The target is carbon monoxide dehydrogenase subunit G from Sulfuracidifex.

Target sequence: MELQGEEKIKDDTKLIEFLSKKENLICCIPGVVEKDGDKFLSKTKVGFISLELKGEIKDFQVDGNKFINVIEIQGAGMEITVKTTLEVEKMILKWKVEYQAEGGLAQSFKKIIDSQAEKVAKDIINCSLQKSGALS

Starting nanobody, numbered sequentially along the chain: EVQLVESGGGLVQAGGSLRLSCAASGFTVSRNVMTWYRQAPGKEREWVAAIIPSGITNYADSVKGRFTISRDNSKNTVYLQMNSLKPEDTAVYYCNVYIFRNSRLVSEYWGQGTQVTVSS

In silico complex, binder last:
Amino acid sequence: MELQGEEKIKDDTKLIEFLSKKENLICCIPGVVEKDGDKFLSKTKVGFISLELKGEIKDFQVDGNKFINVIEIQGAGMEITVKTTLEVEKMILKWKVEYQAEGGLAQSFKKIIDSQAEKVAKDIINCSLQKSGALS
Amino acid sequence: EVQLVESGGGLVQAGGSLRLSCAASGFTVSRNVMTWYRQAPGKEREWVAAIIPSGITNYADSVKGRFTISRDNSKNTVYLQMNSLKPEDTAVYYCNVYIFRNSRLVSEYWGQGTQVTVSS
Repeated sequence: MELQGEEKIKDDTKLIEFLSKKENLICCIPGVVEKDGDKFLSKTKVGFISLELKGEIKDFQVDGNKFINVIEIQGAGMEITVKTTLEVEKMILKWKVEYQAEGGLAQSFKKIIDSQAEKVAKDIINCSLQKSGALS
Repeated sequence: EVQLVESGGGLVQAGGSLRLSCAASGFTVSRNVMTWYRQAPGKEREWVAAIIPSGITNYADSVKGRFTISRDNSKNTVYLQMNSLKPEDTAVYYCNVYIFRNSRLVSEYWGQGTQVTVSS
């Protein structure tokens, strides 16, 4: 599955500095209640179902104005891999999120997972823009 | 005590139809995630279809448009209507439940399975 978008921003440098720090990514993940290095525990709701999800940053690459991260998430009989690609240039943030969910519950909840994935991606982007001071 | 009893399997010619039933006891089907899986000889178990408490349904691509999962809450029973059957649908079909309590996943149970054989 793939989601993508663009956001107008007011400060390339502030956003690049913010996105260059791994801890800033974790701070913008919704529902994080514990963290330890690259690992975190998130509690979230999907409709009326409460989920405890263990996440880990498996890859975090910074190349000037380009950023790639890979997060693996496990819980509720599911395994989810999320790859995020970001590019900051000329007052525009371009983002792409690719994810794959496996396990019986992932397929059973496919319509809900796809809807929540879009919401979570946008929430992380907005959090990053707000906390960096780059929101236009 | 959780129990799942599948029935309705059998031998059918290609293009035919079958309706599988899964009678549940020890839990309420409408409050849990009910799932059909199948396993063909020499293959891994494959997810087929699911219905969640809200009534939302999902299907494997190989069965979309041919299979329909449904439930009858008064009989605490889940169904799989299988239409336009193909030889590649030949498998043991299993009913599965993912039990949720207080909106949390707590357990998973399987039925014993029912054989579906589709001849050409």

All structures and outcomes described here are computed predictions, and none has been measured in an experiment.

The first mutant puts aspartate in place of the binder's Ser54, a CDR2 residue with no stable target contact, and asparagine in place of Ser103, which lies in CDR3 against target Ser50. Computed binding is about the same. Asp54 reaches target Gly47 and Phe48, and Asn103 stays on Ser50, so the added contacts apparently bring no net benefit. The starting design remains the baseline.

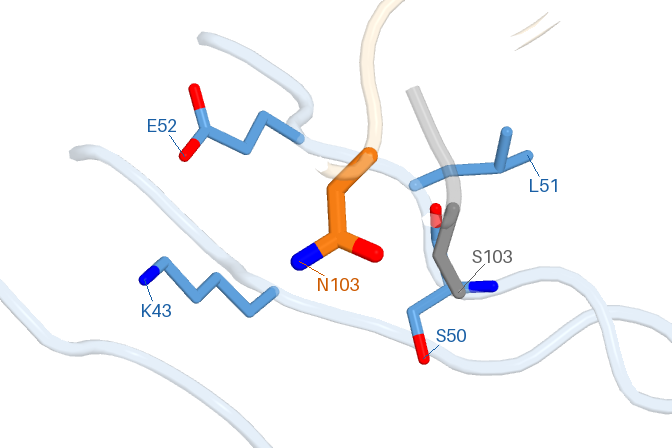
Asparagine in place of Ser103 near target Lys43, Ser50, Leu51 and Glu52, with the old binder overlaid on the new pose (old side chain gray, new orange, target residues blue). Throughout, dashed lines are the polar contacts of just the one model drawn; the text counts only contacts that most of the models share.

Valine in place of Ile56 shortens a CDR2 side chain that rests on target Lys111 and Ile112. Predicted affinity hardly moves, and the swap is not kept. Val56 touches only Lys111, which suggests that this position's contact with Ile112 is dispensable.

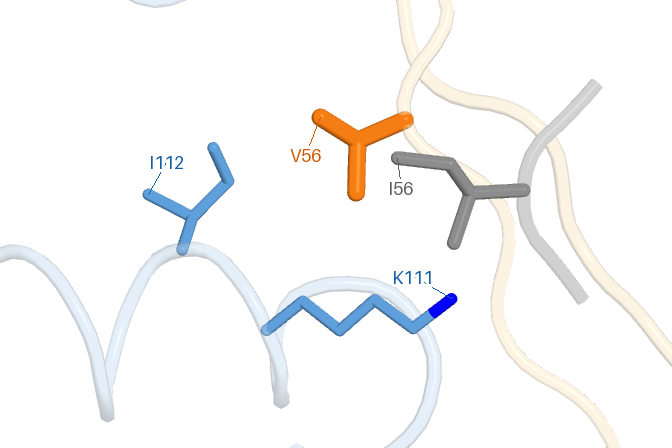
Valine in place of Ile56, with target Lys111 and Ile112.

Valine in place of Ala50 enlarges a CDR2 residue that sits against target Ser108. Computed binding goes down, so alanine stays. The mutant has no reliably modelled pose, but a branched side chain may crowd Ser108, which also hydrogen-bonds with the binder's Trp47 and Asn58.

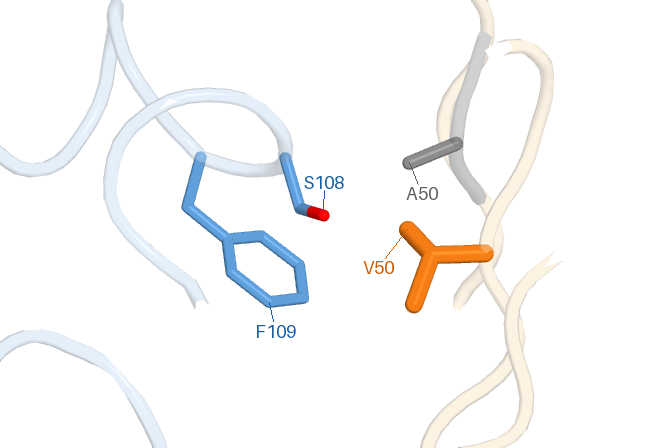
Valine in place of Ala50, with target Ser108 and Phe109.

In CDR3, lysine in place of Arg104 alters the residue that forms a salt bridge with target Glu52. Expected affinity is essentially unchanged, and the baseline keeps arginine. Lys104 only grazes Glu52, so either the bridge contributes little or a nearby positive charge is enough.

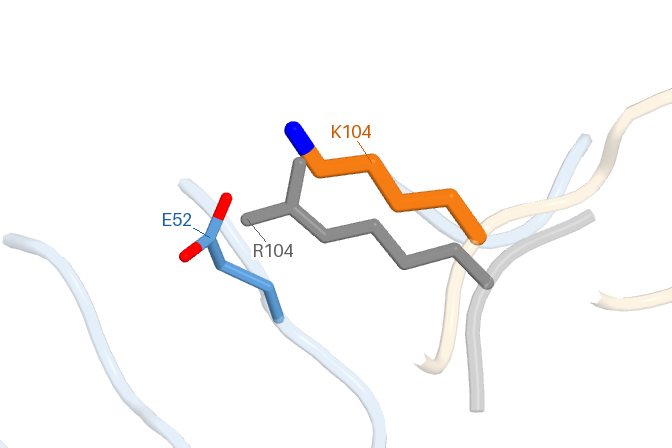
Lysine in place of Arg104 near target Glu52, with the old binder overlaid on the new pose.

The next mutant has glutamine in place of Val33, a CDR1 residue in contact with target Leu105 and Phe109. Computed binding goes down sharply, and valine is retained. No dependable pose emerges. A longer, polar side chain probably fits poorly against these hydrophobic residues, whose side chains offer its amide no hydrogen bonds.

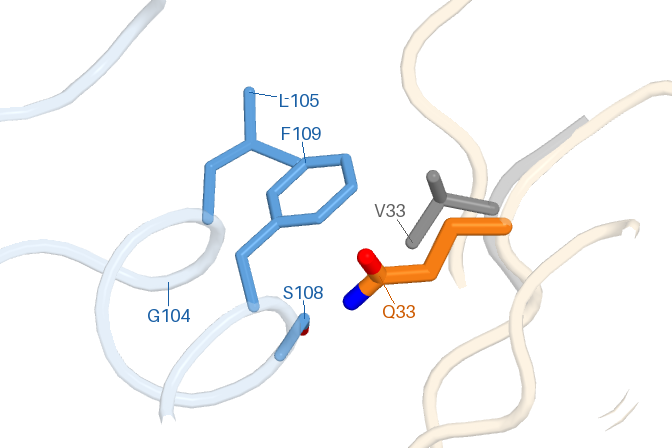
Glutamine in place of Val33, overlaid on the earlier pose, with target Gly104, Leu105, Ser108 and Phe109.

Arginine in place of Asn58 changes a CDR2 residue that hydrogen-bonds to the backbone of target Ser108 and leans on Lys111. The swap is expected to reduce affinity and is dropped. Its contacts cannot be placed with confidence. Arginine may be too long to reproduce the backbone bond, and it brings positive charge near a lysine.

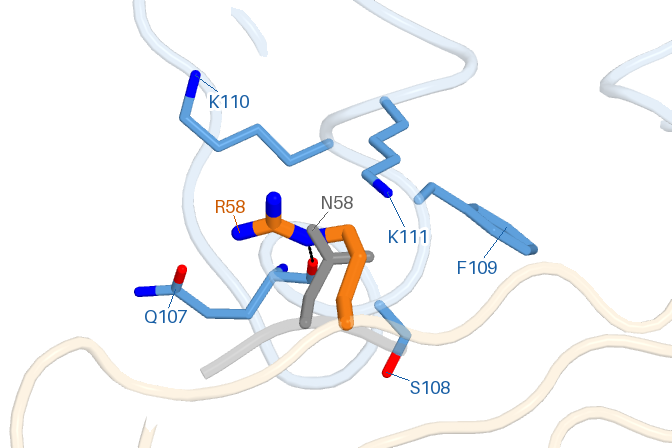
Arginine in place of Asn58, with target Gln107 through Lys111.

Alanine in place of Tyr98 removes a CDR3 ring that lies on target Gly104 and Leu105. Computed binding goes up greatly, and this mutant becomes the baseline. Ala98 still touches target Leu105, while the binder's Val33 no longer does. Lost contacts alone do not explain the gain; possibly the bulky tyrosine keeps the surrounding surfaces from settling together.

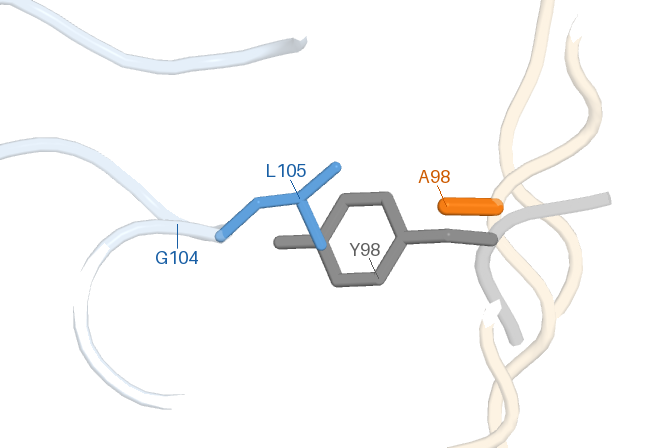
Alanine in place of Tyr98, with target Gly104 and Leu105.

On the Ala98 baseline, glutamate goes in place of Asn58, which here hydrogen-bonds to the backbone of target Ser108 and Lys111 and touches Lys110 and Lys111. Computed binding goes down, and asparagine stays. Glu58 contacts target Gln107, Ser108 and both lysines, but its backbone bonds are to Lys110 and Lys111, and the binder's Trp47 stops packing against Ser108. Since longer residues of either charge fare worse, the short neutral amide and its bond to Ser108 seem to be what matters.

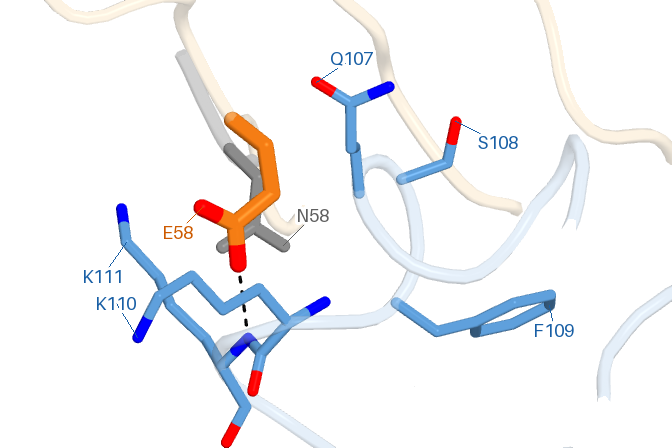
Glutamate in place of Asn58, with target Gln107 through Lys111.

Two CDR2 swaps come together: isoleucine in place of Pro53, which touches target Ile49, and glycine in place of Ser54, which now brushes target Val46 and Gly47. The pair is expected to reduce affinity, and neither is kept. Ile53 still meets Ile49 but gains no new partner, and Gly54 makes no lasting contact. Losing proline while adding glycine may loosen the loop, though the two effects cannot be separated.

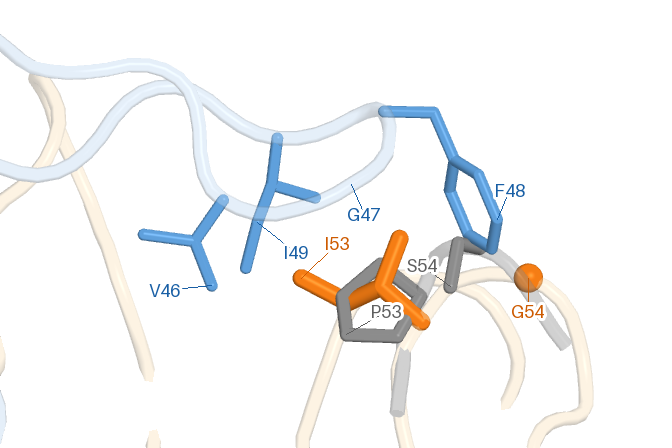
Isoleucine in place of Pro53 and glycine in place of Ser54, with target Val46, Gly47, Phe48 and Ile49.

Leucine in place of Phe100 changes a CDR3 residue nestled among target Ile49, Leu51, Ala76, Leu105 and Phe109. Computed binding goes down steeply, so phenylalanine remains. Leu100 reaches only Ile49. The binder's Ser103 loses its backbone bond to target Glu52, and Arg104 its packing there. New contacts from binder Pro53 to target Phe48 and from Ser103 to the backbone of target Leu51 do not compensate. Spanning this hydrophobic patch probably takes the broad aromatic ring.

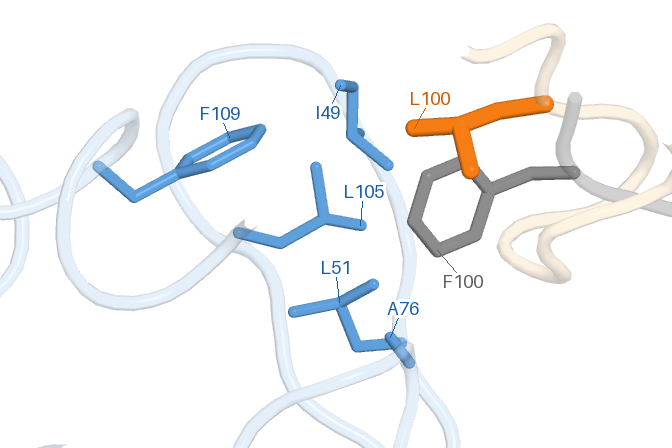
Leucine in place of Phe100, with target Ile49, Leu51, Ala76, Leu105 and Phe109.

Another mutant combines asparagine in place of Phe100, on that same patch, with valine in place of Ile56, beside target Lys111 and Ile112. It is expected to reduce affinity severely, and the baseline stands. The model yields no trustworthy pose. Because Val56 alone is neutral in the starting design, the likelier cause is Asn100, which is both smaller than the ring and polar.

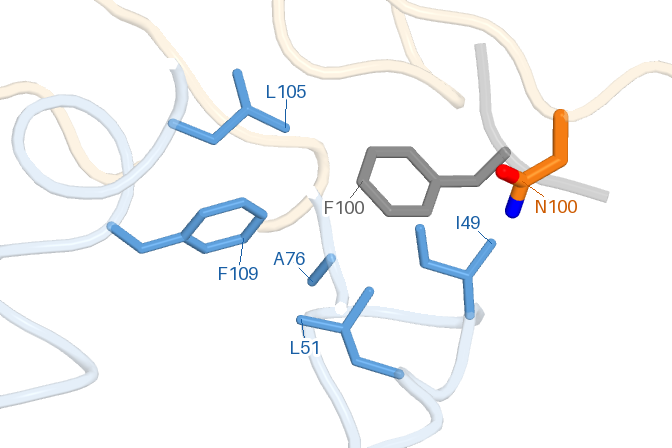
Asparagine in place of Phe100, overlaid on the earlier pose, with target Ile49, Leu51, Ala76, Leu105 and Phe109.

Asparagine in place of Ser54, which skims target Val46 and Gly47, is paired with aspartate in place of Ile56, which rests on target Lys111 and Ile112. Computed binding goes up, and both swaps join Ala98 in the baseline. Asn54 settles against Val46 and Asp56 against Lys111, although binder Trp47 loses its packing with target Ser108, and binder Ile52 with Ile112. Firmer contact at Val46 or negative charge near the lysine could help, but no salt bridge is modelled, and neither swap can be credited alone.

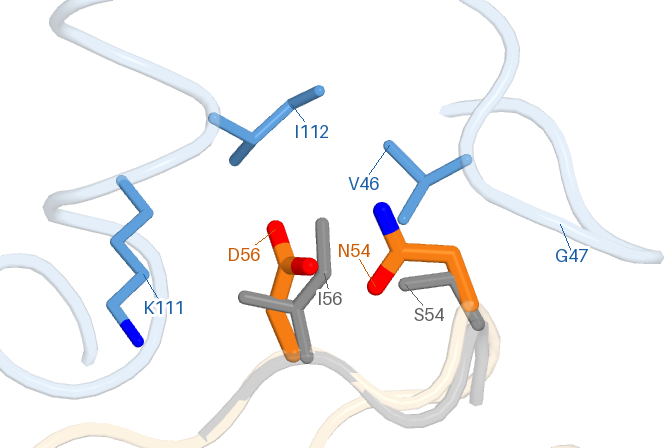
Aspartate in place of Ile56 and asparagine in place of Ser54, with target Val46, Gly47, Lys111 and Ile112.

Arginine in place of Ala98 puts a long, charged side chain at the CDR3 position touching target Leu105. Computed binding goes down by a wide margin, and alanine is kept. The pose is too uncertain to give contacts. With both tyrosine and arginine far behind alanine, limited room is a plausible reason, perhaps compounded by charge beside a leucine.

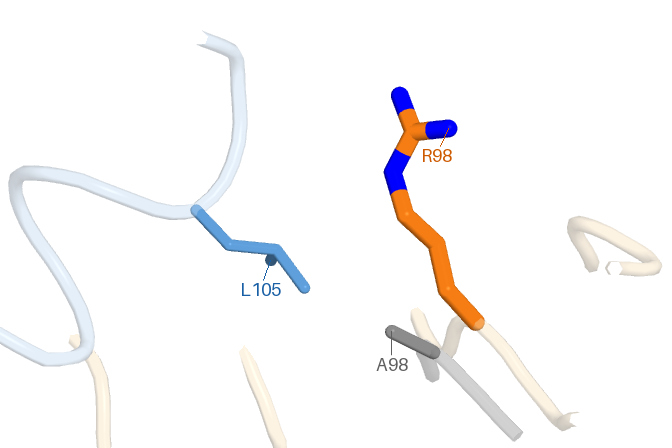
Arginine in place of Ala98, overlaid on the earlier pose, with target Leu105.

Methionine in place of Pro53 changes the CDR2 residue lying against target Ile49. The swap is expected to enhance affinity and enters the baseline. Met53 keeps Ile49 and adds target Val46 and Phe109, while the binder's Ser103 gives up a hydrogen bond to target Ser50. The long, flexible side chain seems to reach hydrophobic surface that proline and the earlier isoleucine miss, so proline itself is not required.

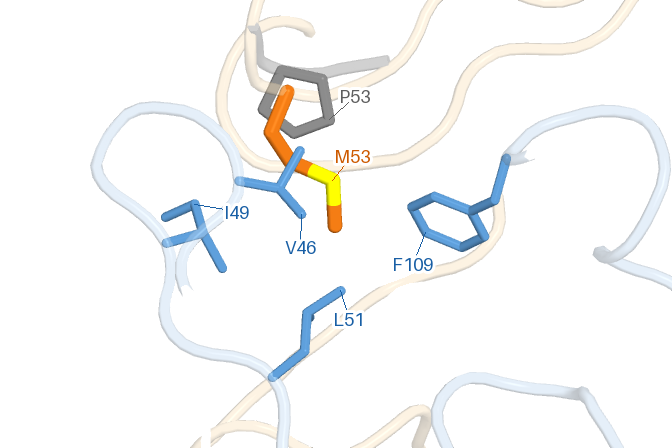
Methionine in place of Pro53, with target Val46, Ile49, Leu51 and Phe109.

Tryptophan in place of Ile52 enlarges a CDR2 residue that, in this baseline, touches target Val46, Ser108, Phe109 and Ile112. Computed binding goes down heavily, and isoleucine stays. No convincing pose is found; the position is probably too enclosed for an indole ring.

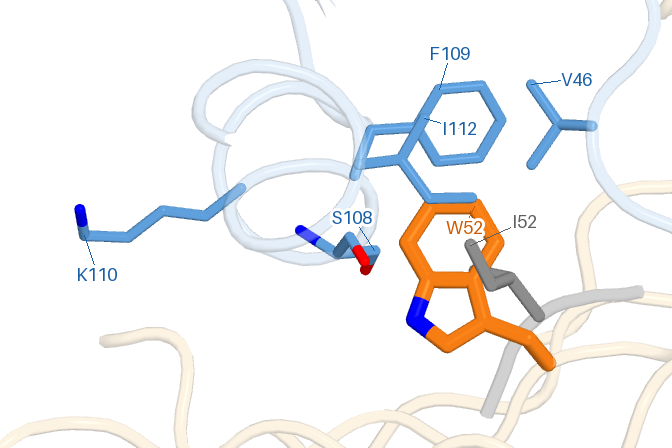
Tryptophan in place of Ile52, with target Val46, Ser108, Phe109, Lys110 and Ile112.

The best design overall carries Met53, Asn54, Asp56 and Ala98. Its interface is modelled with confidence, and its predicted binding is far stronger than that of the starting nanobody.

Final sequence: EVQLVESGGGLVQAGGSLRLSCAASGFTVSRNVMTWYRQAPGKEREWVAAIIMNGDTNYADSVKGRFTISRDNSKNTVYLQMNSLKPEDTAVYYCNVAIFRNSRLVSEYWGQGTQVTVSS

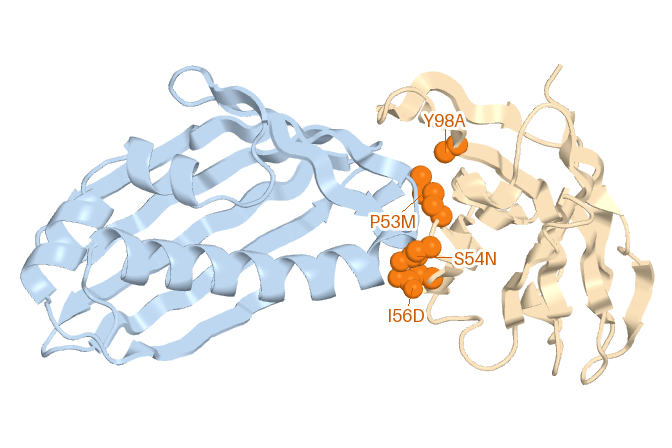
The final complex, with the target pale blue, the binder pale orange and the side chains that differ from the start as orange spheres.

The predictions favor a binder that covers the target's hydrophobic Val46, Ile49, Leu51, Leu105 and Phe109 with nonpolar side chains of matching size. On the binder, that means an aromatic ring at position 100, valine at 33, isoleucine at 52 and a flexible methionine at 53. Positions 98 and 50, facing target Leu105 and Ser108 respectively, do best as small alanines.

Among the binder's polar residues, the predictions favor Asn58 against the backbone of target Ser108, and Asn54 with Asp56 as a pair. Positions 103 and 104 tolerate the conservative swaps tried. The changes to avoid are extra bulk at 50, 52 or 98, a longer polar residue at 33, a smaller or polar one at 100, long charged ones at 58, and Ile53 combined with Gly54.